Side-chain swaps in a minibinder against an ester cyclase

The starting design was a 70-residue minibinder with three helices, which lay across the strands of an ester cyclase from Nitrososphaera.

Target sequence: MSEATAHDNQPSNLEKNKQLVRNFIEDTLNRHDVATADKYLGQIPIRNNNQQAMGTEGFKEHRKRFFQEFPDSHTTIDHIVAEDDRVLVMLTTTATNKQTGKRVTIKSADLYRIENGKIAEHWDVVDRSGMA

Starting design: MKKKEISIKKLLEEMAKDSEFREEADEFLYLLRRSSPPSPPSPLSDERQRKLFEAFQEHYVKLAKKEEKR

Backbone model:
């Protein structure tokens, strides 16, 4: 007899939050469709480990420039966990620099807060050593 | 199949036991408890971010193995 899977809490809420983040990564980051950010990002996403907070339009502009430099970028979810209204992902992004032809790897740990079905906050730690 | 979700809070609490990363882990724990947007933290150098990412990965793997053995 398998152990009851509903004994802890509301796992469908945690899975819903994880799926929102997976969809954001796939639609916006992997399909290179910055307009889809409006579906996933809330009012003012804050990047805690950035030099400045940016809203959704700033995020789109930053990502457009990134995709111009790295037109084949692809992000893989290495780990994804959810707890309460938070999602933590550990990501690997691979790409080829269009100008130099050099293949690069970027790793990150990203913490999202989910509110009203959207990403309301974002904080990351980024290992850029694979870009050199 | 029996799966237990890794706890973000427990991961950060384990990182906080490591004196090298305690301050950053405590900041992350504070971020989990707040209900309003935070002030931006002080910027971290690329080298510090790389070390912090490695710490996240190491502690995640350790915790995942511990949960798997239970």
């Amino acid at each position: 007899m398998s152990e009851a899977t509903a004994h802890d809490n509301q796992p469908s809420n945690l899975e819903k939050n994880k799926q929102l983040v997976r969809n954001f990564i796939e639609d916006t980051l992997n399909r290179h469709d910055v307009a889809t950010a409006d579906k996933y990002l809330g009012q003012i996403p804050i990047r805690n480990n950035n030099q400045q907070a940016m809203g959704t339009e700033g995020f789109k502009e930053h990502r457009k420039r990134f995709f111009q430099e790295f037109p084949d970028s692809h992000t893989t979810i290495d780990h994804i966990v959810a707890e309460d209204d938070r999602v933590l992902v550990m990501l690997t992004t691979t790409a080829t620099n269009k100008q130099t032809g050099k293949r690069v790897t970027i790793k990150s740990a990203d913490l999202y807060r989910i509110e009203n079905g959207k990403i309301a906050e974002h904080w990351d730690v980024v290992d850029r050593s694979g870009m050199a | 199949m029996k799966k237990k979700e890794i706890s973000i809070k427990k991961l950060l609490e384990e990182m906080a036991k490591d004196s090298e990363f305690r301050e950053e882990a405590d900041e992350f724990l504070y971020l989990l408890r707040r209900s309003s947007p935070p002030s931006p933290p002080s910027p971290l150098s690329d080298e510090r971010q790389r070390k912090l990412f490695e710490a996240f990965q190491e502690h995640y793997v350790k915790l995942a193995k511990k949960e798997e053995k239970r």

Nothing was measured at the bench; every structure and outcome described here was computed.

In the binder's first helix, Ile8 nestled among target residues including Val81, Val87 and Leu88. In the second, Phe28, Leu31 and Leu32 together covered target Leu111, Trp123 and Val125. A long loop led to the third helix, where Phe53 and Tyr60 also rested on the strands. Each mutant was compared with the parent sequence, meaning the best design up to that point. Residues belong to the binder unless marked as the target's.

The first mutant changed Glu5 to Val and Tyr60 to Thr. Glu5 had formed a salt bridge with target Lys18, and Tyr60 had lain against target His79, Val81 and Met90. The predicted call: far worse. No reliable pose emerged, so either the lost charge pair or the lost ring could have been responsible.

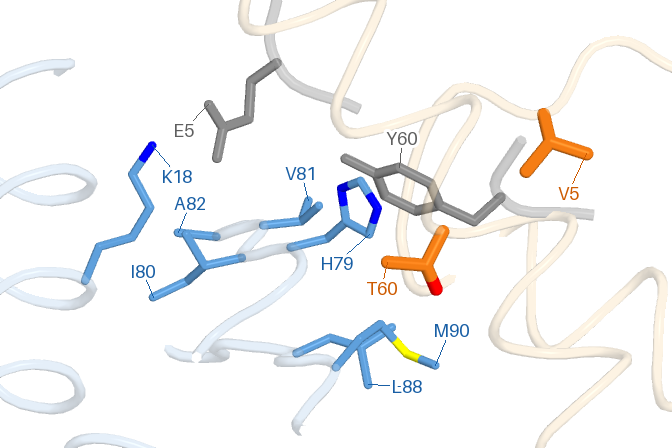
Glu5 to Val and Tyr60 to Thr near target Lys18, His79, Val81 and Met90, with old side chains gray, new ones orange and target residues blue. Dashes in these pictures mark polar contacts in a single prediction; the text goes by what most predictions agree on, which may be fewer bonds.

Pro38 to Gly, in the long loop, came with Gln57 to Tyr, in the third helix. The old residues had only grazed target Asn48 and Met90, respectively. This mutant's predicted affinity rose above the parent's, and both swaps were kept. Tyr57 settled against target His79 and Met90, while Gly38 brushed target Glu121. A larger contact surface or a more flexible loop may have helped.

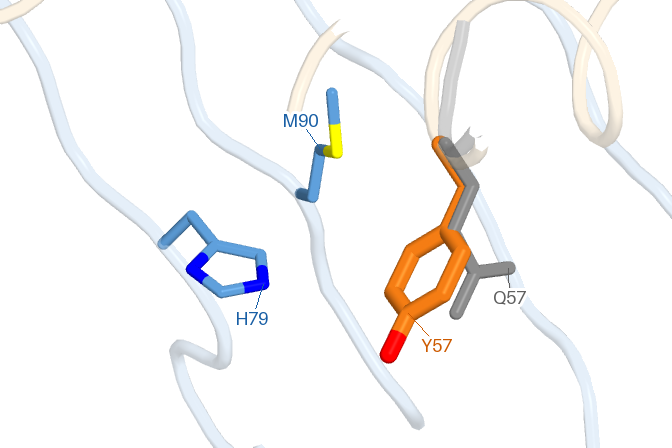
Gln57 to Tyr beside target His79 and Met90.

Consider Lys9 to His with Pro37 to His. The Lys9 backbone had hydrogen-bonded to target Glu83, and Pro37 had leaned on target Glu121. The pair hurt predicted binding. His9 added contacts with target Glu83, but His37 scarcely reached target Glu121, so the cost perhaps lay in the loop.

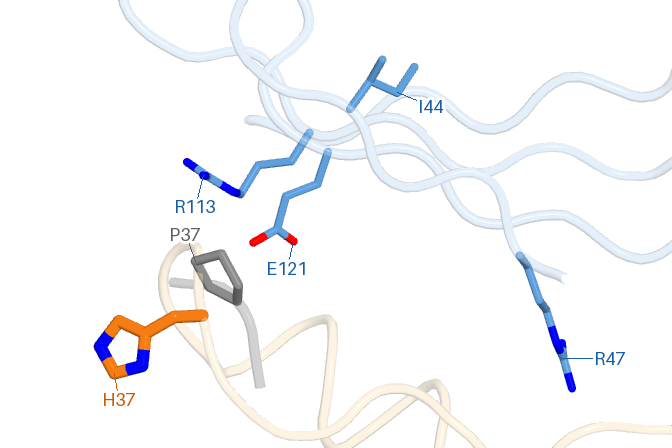
Pro37 to His near target Arg113 and Glu121.

Leu31 to Met was paired with Tyr60 to Pro. Leu31 had touched target Trp123, and Tyr60 the patch around target Met90. The swaps seemed to diminish modelled affinity greatly, and the binder could not be placed with confidence. Proline may have disrupted the third helix, though its effect was not isolated.

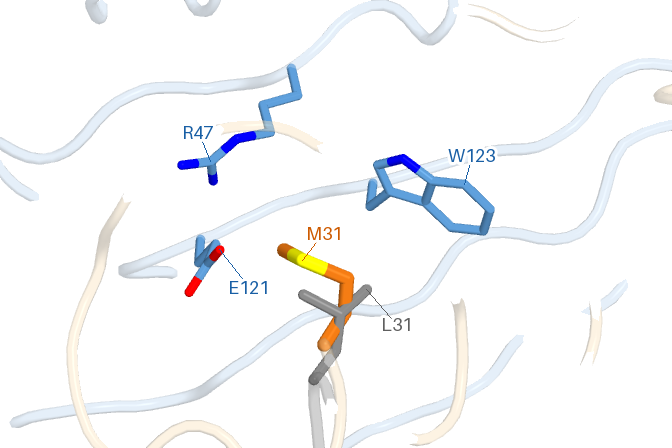
Leu31 to Met near target Arg47, Glu121 and Trp123.

Another mutant changed Phe53 to Ile and Tyr60 to Glu. Phe53 had covered target Lys107, Ser108, Ala109 and Asp127, and Tyr60 its usual patch. The computed call: far worse. Ile53 kept most of its neighbors, while Glu60 hydrogen-bonded to target His79 but lost target Val81. A charged group was probably a poor substitute for a ring on this largely nonpolar surface.

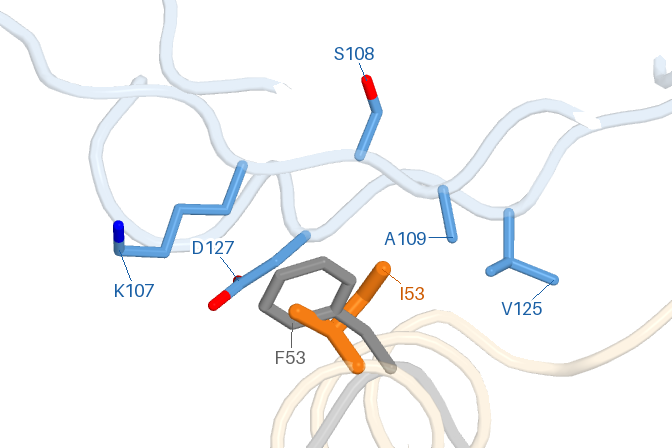
Phe53 to Ile among target Lys107, Ala109, Val125 and Asp127.

Glu5 to Tyr and Tyr60 to His altered the partners of target Lys18 and of target His79, Val81 and Met90. Predicted affinity sank far below the parent's. With no trustworthy pose, contacts could not show which swap mattered.

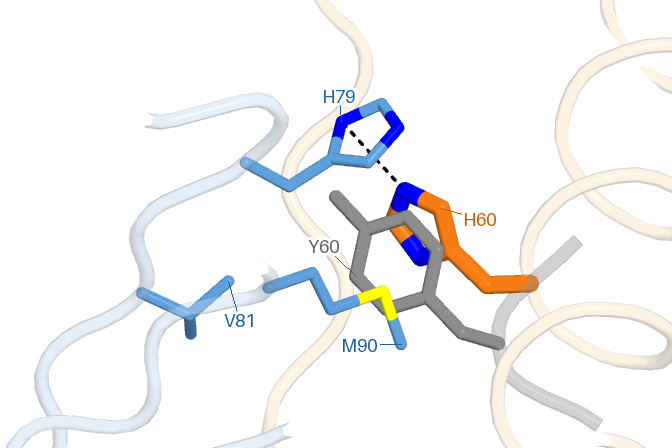
Tyr60 to His beside target His79, Val81 and Met90.

Take Ile8 to Val with Leu11 to Gly, both in the first helix. Ile8 had been closely surrounded by the target, whereas Leu11 had only skimmed target Leu88. The pair badly hurt predicted binding and left the pose uncertain. Valine may have underfilled the site, or glycine may have loosened the helix.

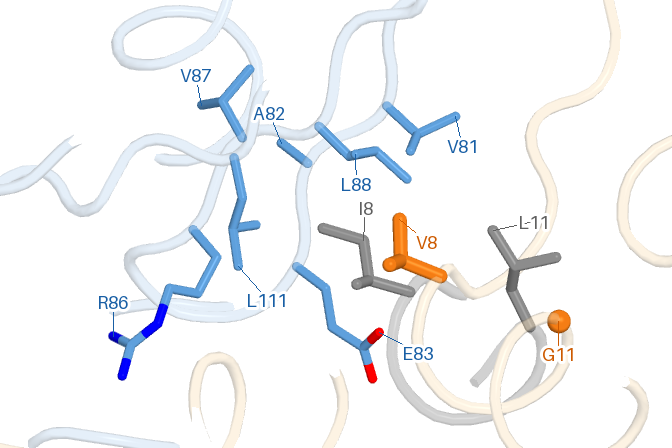
Ile8 to Val and Leu11 to Gly near target Val81, Glu83, Leu88 and Leu111.

Leu31 to Ile was tried alone. The leucine had rested on target Trp123, its backbone hydrogen-bonded to target Arg86. The swap seemed to leave modelled affinity intact and was not kept. Both contacts survived, as might be expected of a similarly sized nonpolar residue.

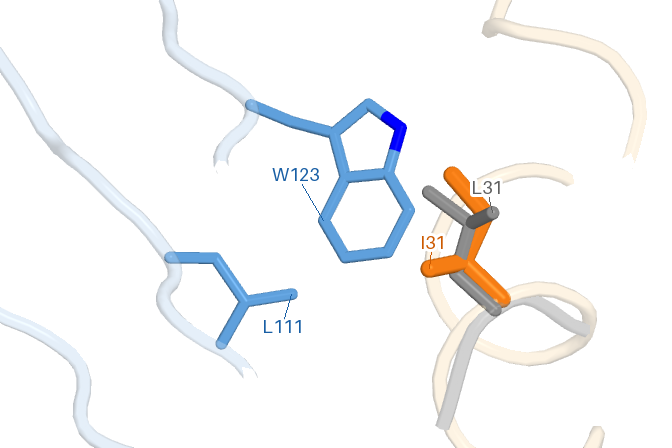
Leu31 to Ile beside target Leu111 and Trp123.

Arg34 to Ser, in the loop, accompanied Arg50 to Tyr, in the third helix. The Arg34 backbone had bonded to target Arg86, and Arg50 had lain against target Asp127. The predicted call: worse. Both contacts persisted, although Pro37 slipped off target Glu121. Removing a positive charge beside the target's aspartate may have contributed.

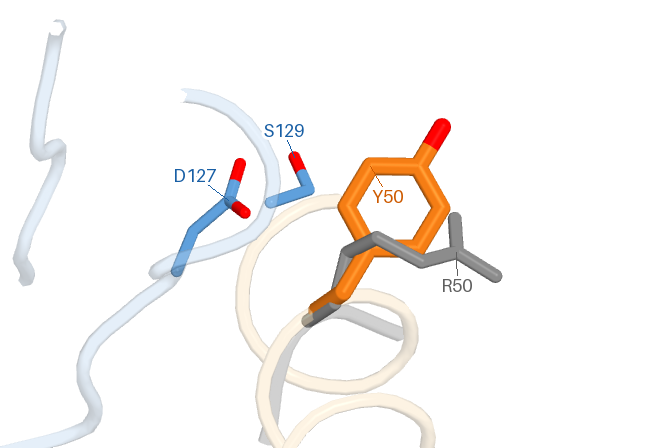
Arg50 to Tyr near target Asp127 and Ser129.

Phe53 to Val replaced the ring lying over target Lys107, Ser108, Ala109 and Asp127. Predicted affinity rose above the parent's, and this mutant became the parent sequence. Val53 gave up target Ala109 but reached target Val125 and Val126. Phe28 gained target Leu111, and Phe56 gained target Leu88 and Val125. The smaller side chain probably let these other rings settle closer.

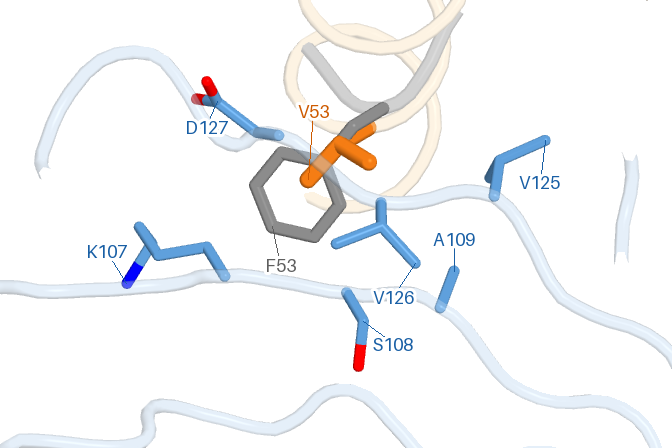
Phe53 to Val among target Lys107, Ser108, Val125, Val126 and Asp127.

Now consider Lys9 to Arg with Pro41 to Leu. Lys9 had bonded through its backbone to target Glu83, and Pro41, in the loop, had touched target Trp123. The pair helped predicted binding and was carried forward. Arg9 kept the same bond, Leu41 contacted target Asn49 and Trp123, and target Glu121 traded its Pro37 contact for a hydrogen bond with the Gly38 backbone. A better seated loop was a plausible cause.

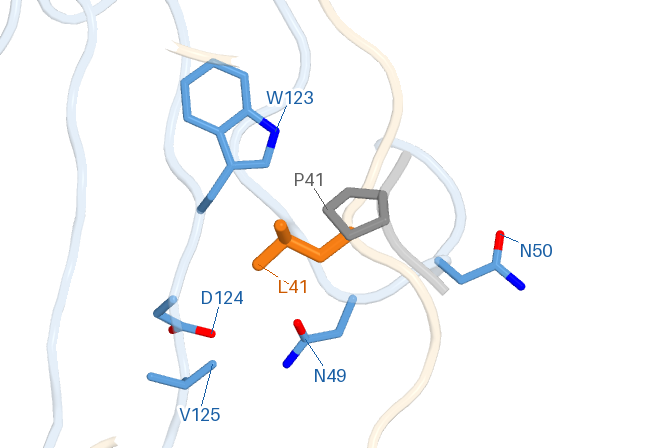
Pro41 to Leu near target Asn49 and Trp123.

Ser36 to Lys changed a loop residue at the fringe of target Arg113 and Glu121. It seemed to leave computed affinity unchanged, and the parent stood. The lysine found no lasting partner on the target.

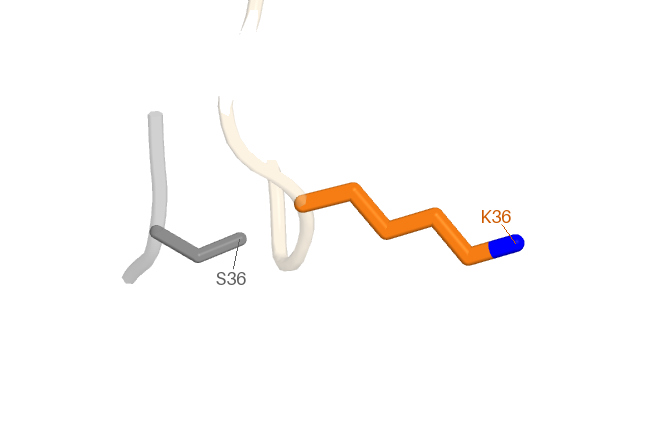
Ser36 to Lys, with the old binder laid onto the new pose and no target residue close enough to draw.

Pro40 to Gln replaced a loop residue in faint contact with target Asn48, Gln51 and Trp123. The predicted call: better, and the swap was kept. Gln40 itself only brushed target Arg47 and Trp123, but Leu31 gained target Leu111, and the backbone bond to target Arg86 passed from Arg34 to Arg33. The benefit was probably indirect, through a change in loop shape.

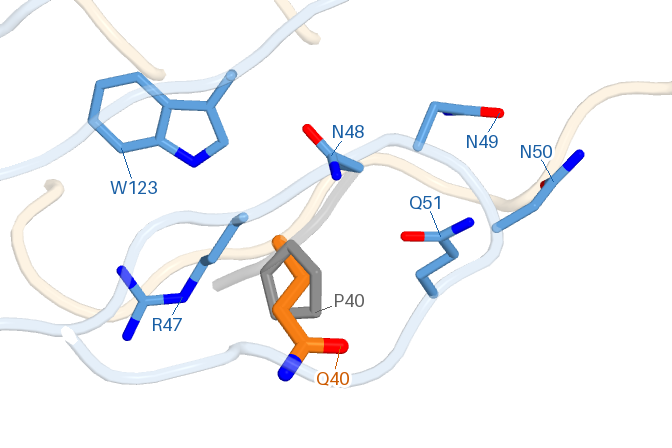
Pro40 to Gln near target Arg47, Asn48, Gln51 and Trp123.

Leu31 to Phe came with Leu44 to Tyr. Leu31 had sat against target Leu111 and Trp123, and the backbone of loop residue Leu44 had bonded to target Asn49. Predicted affinity sank below the parent's. Tyr44 added contacts, but target Trp123 lost both its packing with position 31 and its hydrogen bond to the Ser39 backbone. The phenyl ring may have been too bulky where leucine and isoleucine had fitted.

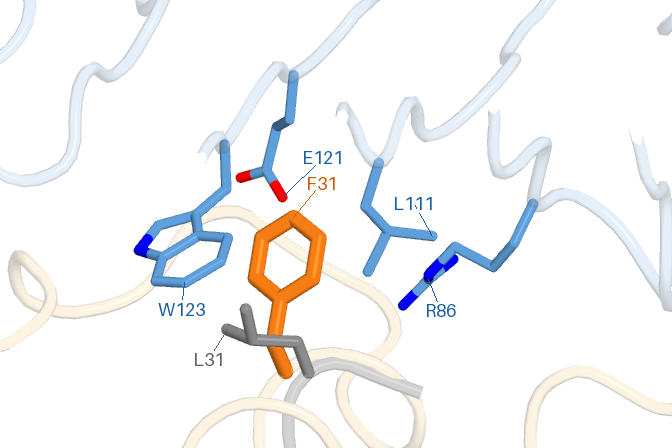
Leu31 to Phe among target Arg86, Leu111, Glu121 and Trp123.

Turn to Val61 to Glu, at a third-helix position with no consistent target contact. It did not appreciably change predicted binding and was dropped. Glu61 hydrogen-bonded to target His79, but an exposed bond competes with water and may have been worth little.

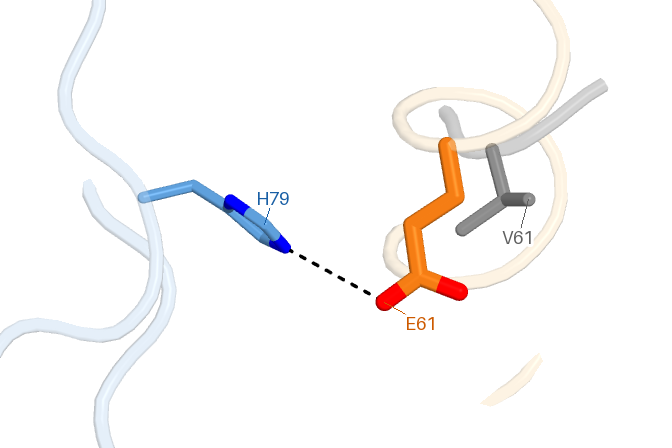
Val61 to Glu beside target His79.

Arg33 to Gln altered a loop residue whose backbone had bonded to target Arg86. It seemed to leave modelled affinity intact, and the arginine stayed. Glutamine made the same bond, which presumably needed no particular side chain.

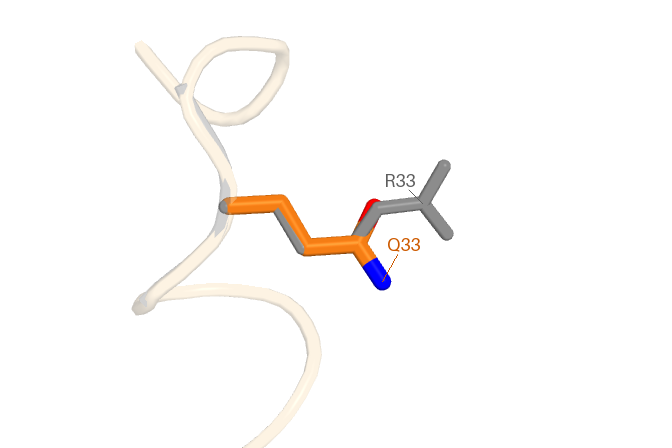
Arg33 to Gln, with no target residue near enough to draw.

Tyr57 to Asn removed a ring that had touched target Asp78, His79, Met90 and Lys107, with hydrogen bonds to target Asp78 and the target Leu91 backbone. The computed call: no real difference, so the parent was retained. Asn57 touched only target Met90. The contacts did not explain this tolerance, which cautioned against crediting Tyr57 for the earlier paired gain.

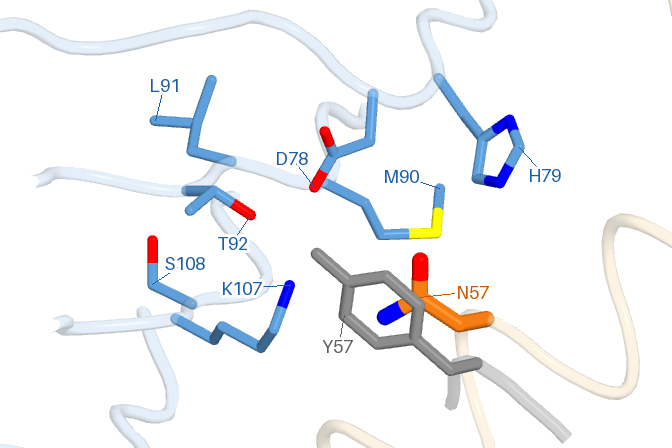
Tyr57 to Asn near target Asp78, His79, Met90, Leu91 and Lys107.

The best design carried Lys9 to Arg, Pro38 to Gly, Pro40 to Gln, Pro41 to Leu, Phe53 to Val and Gln57 to Tyr. It was predicted to bind far better than the starting design, with a confidently modelled interface.

Final design: MKKKEISIRKLLEEMAKDSEFREEADEFLYLLRRSSPGSQLSPLSDERQRKLVEAFYEHYVKLAKKEEKR

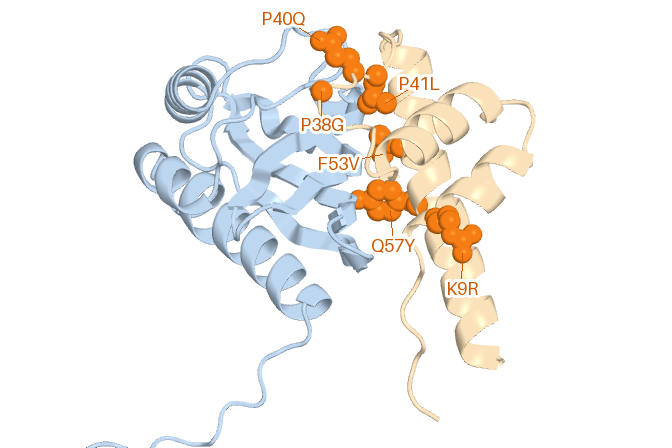
The final complex, with the target pale blue, the binder pale orange and side chains that differ from the start as orange spheres.

The predictions favored a binder that covered the target's strands with well-fitted nonpolar side chains: Ile8 near target Val81 and Leu88, Phe28 and Phe56 around target Val125, leucine or isoleucine at position 31 against target Trp123, and Tyr60 on target His79, Val81 and Met90. They preferred valine to phenylalanine at position 53, and a loop with fewer prolines whose backbone bonded to target Arg86, Glu121 and Trp123. Positions 33, 36, 57 and 61 tolerated the swaps tried.

Above all, the predictions disfavored replacing Tyr60 or trimming Ile8 and Leu11. Mutants with a ring at position 31, or without Pro37 or Arg50, also fared worse. Each of these warnings came from paired swaps, so none could be pinned on one residue.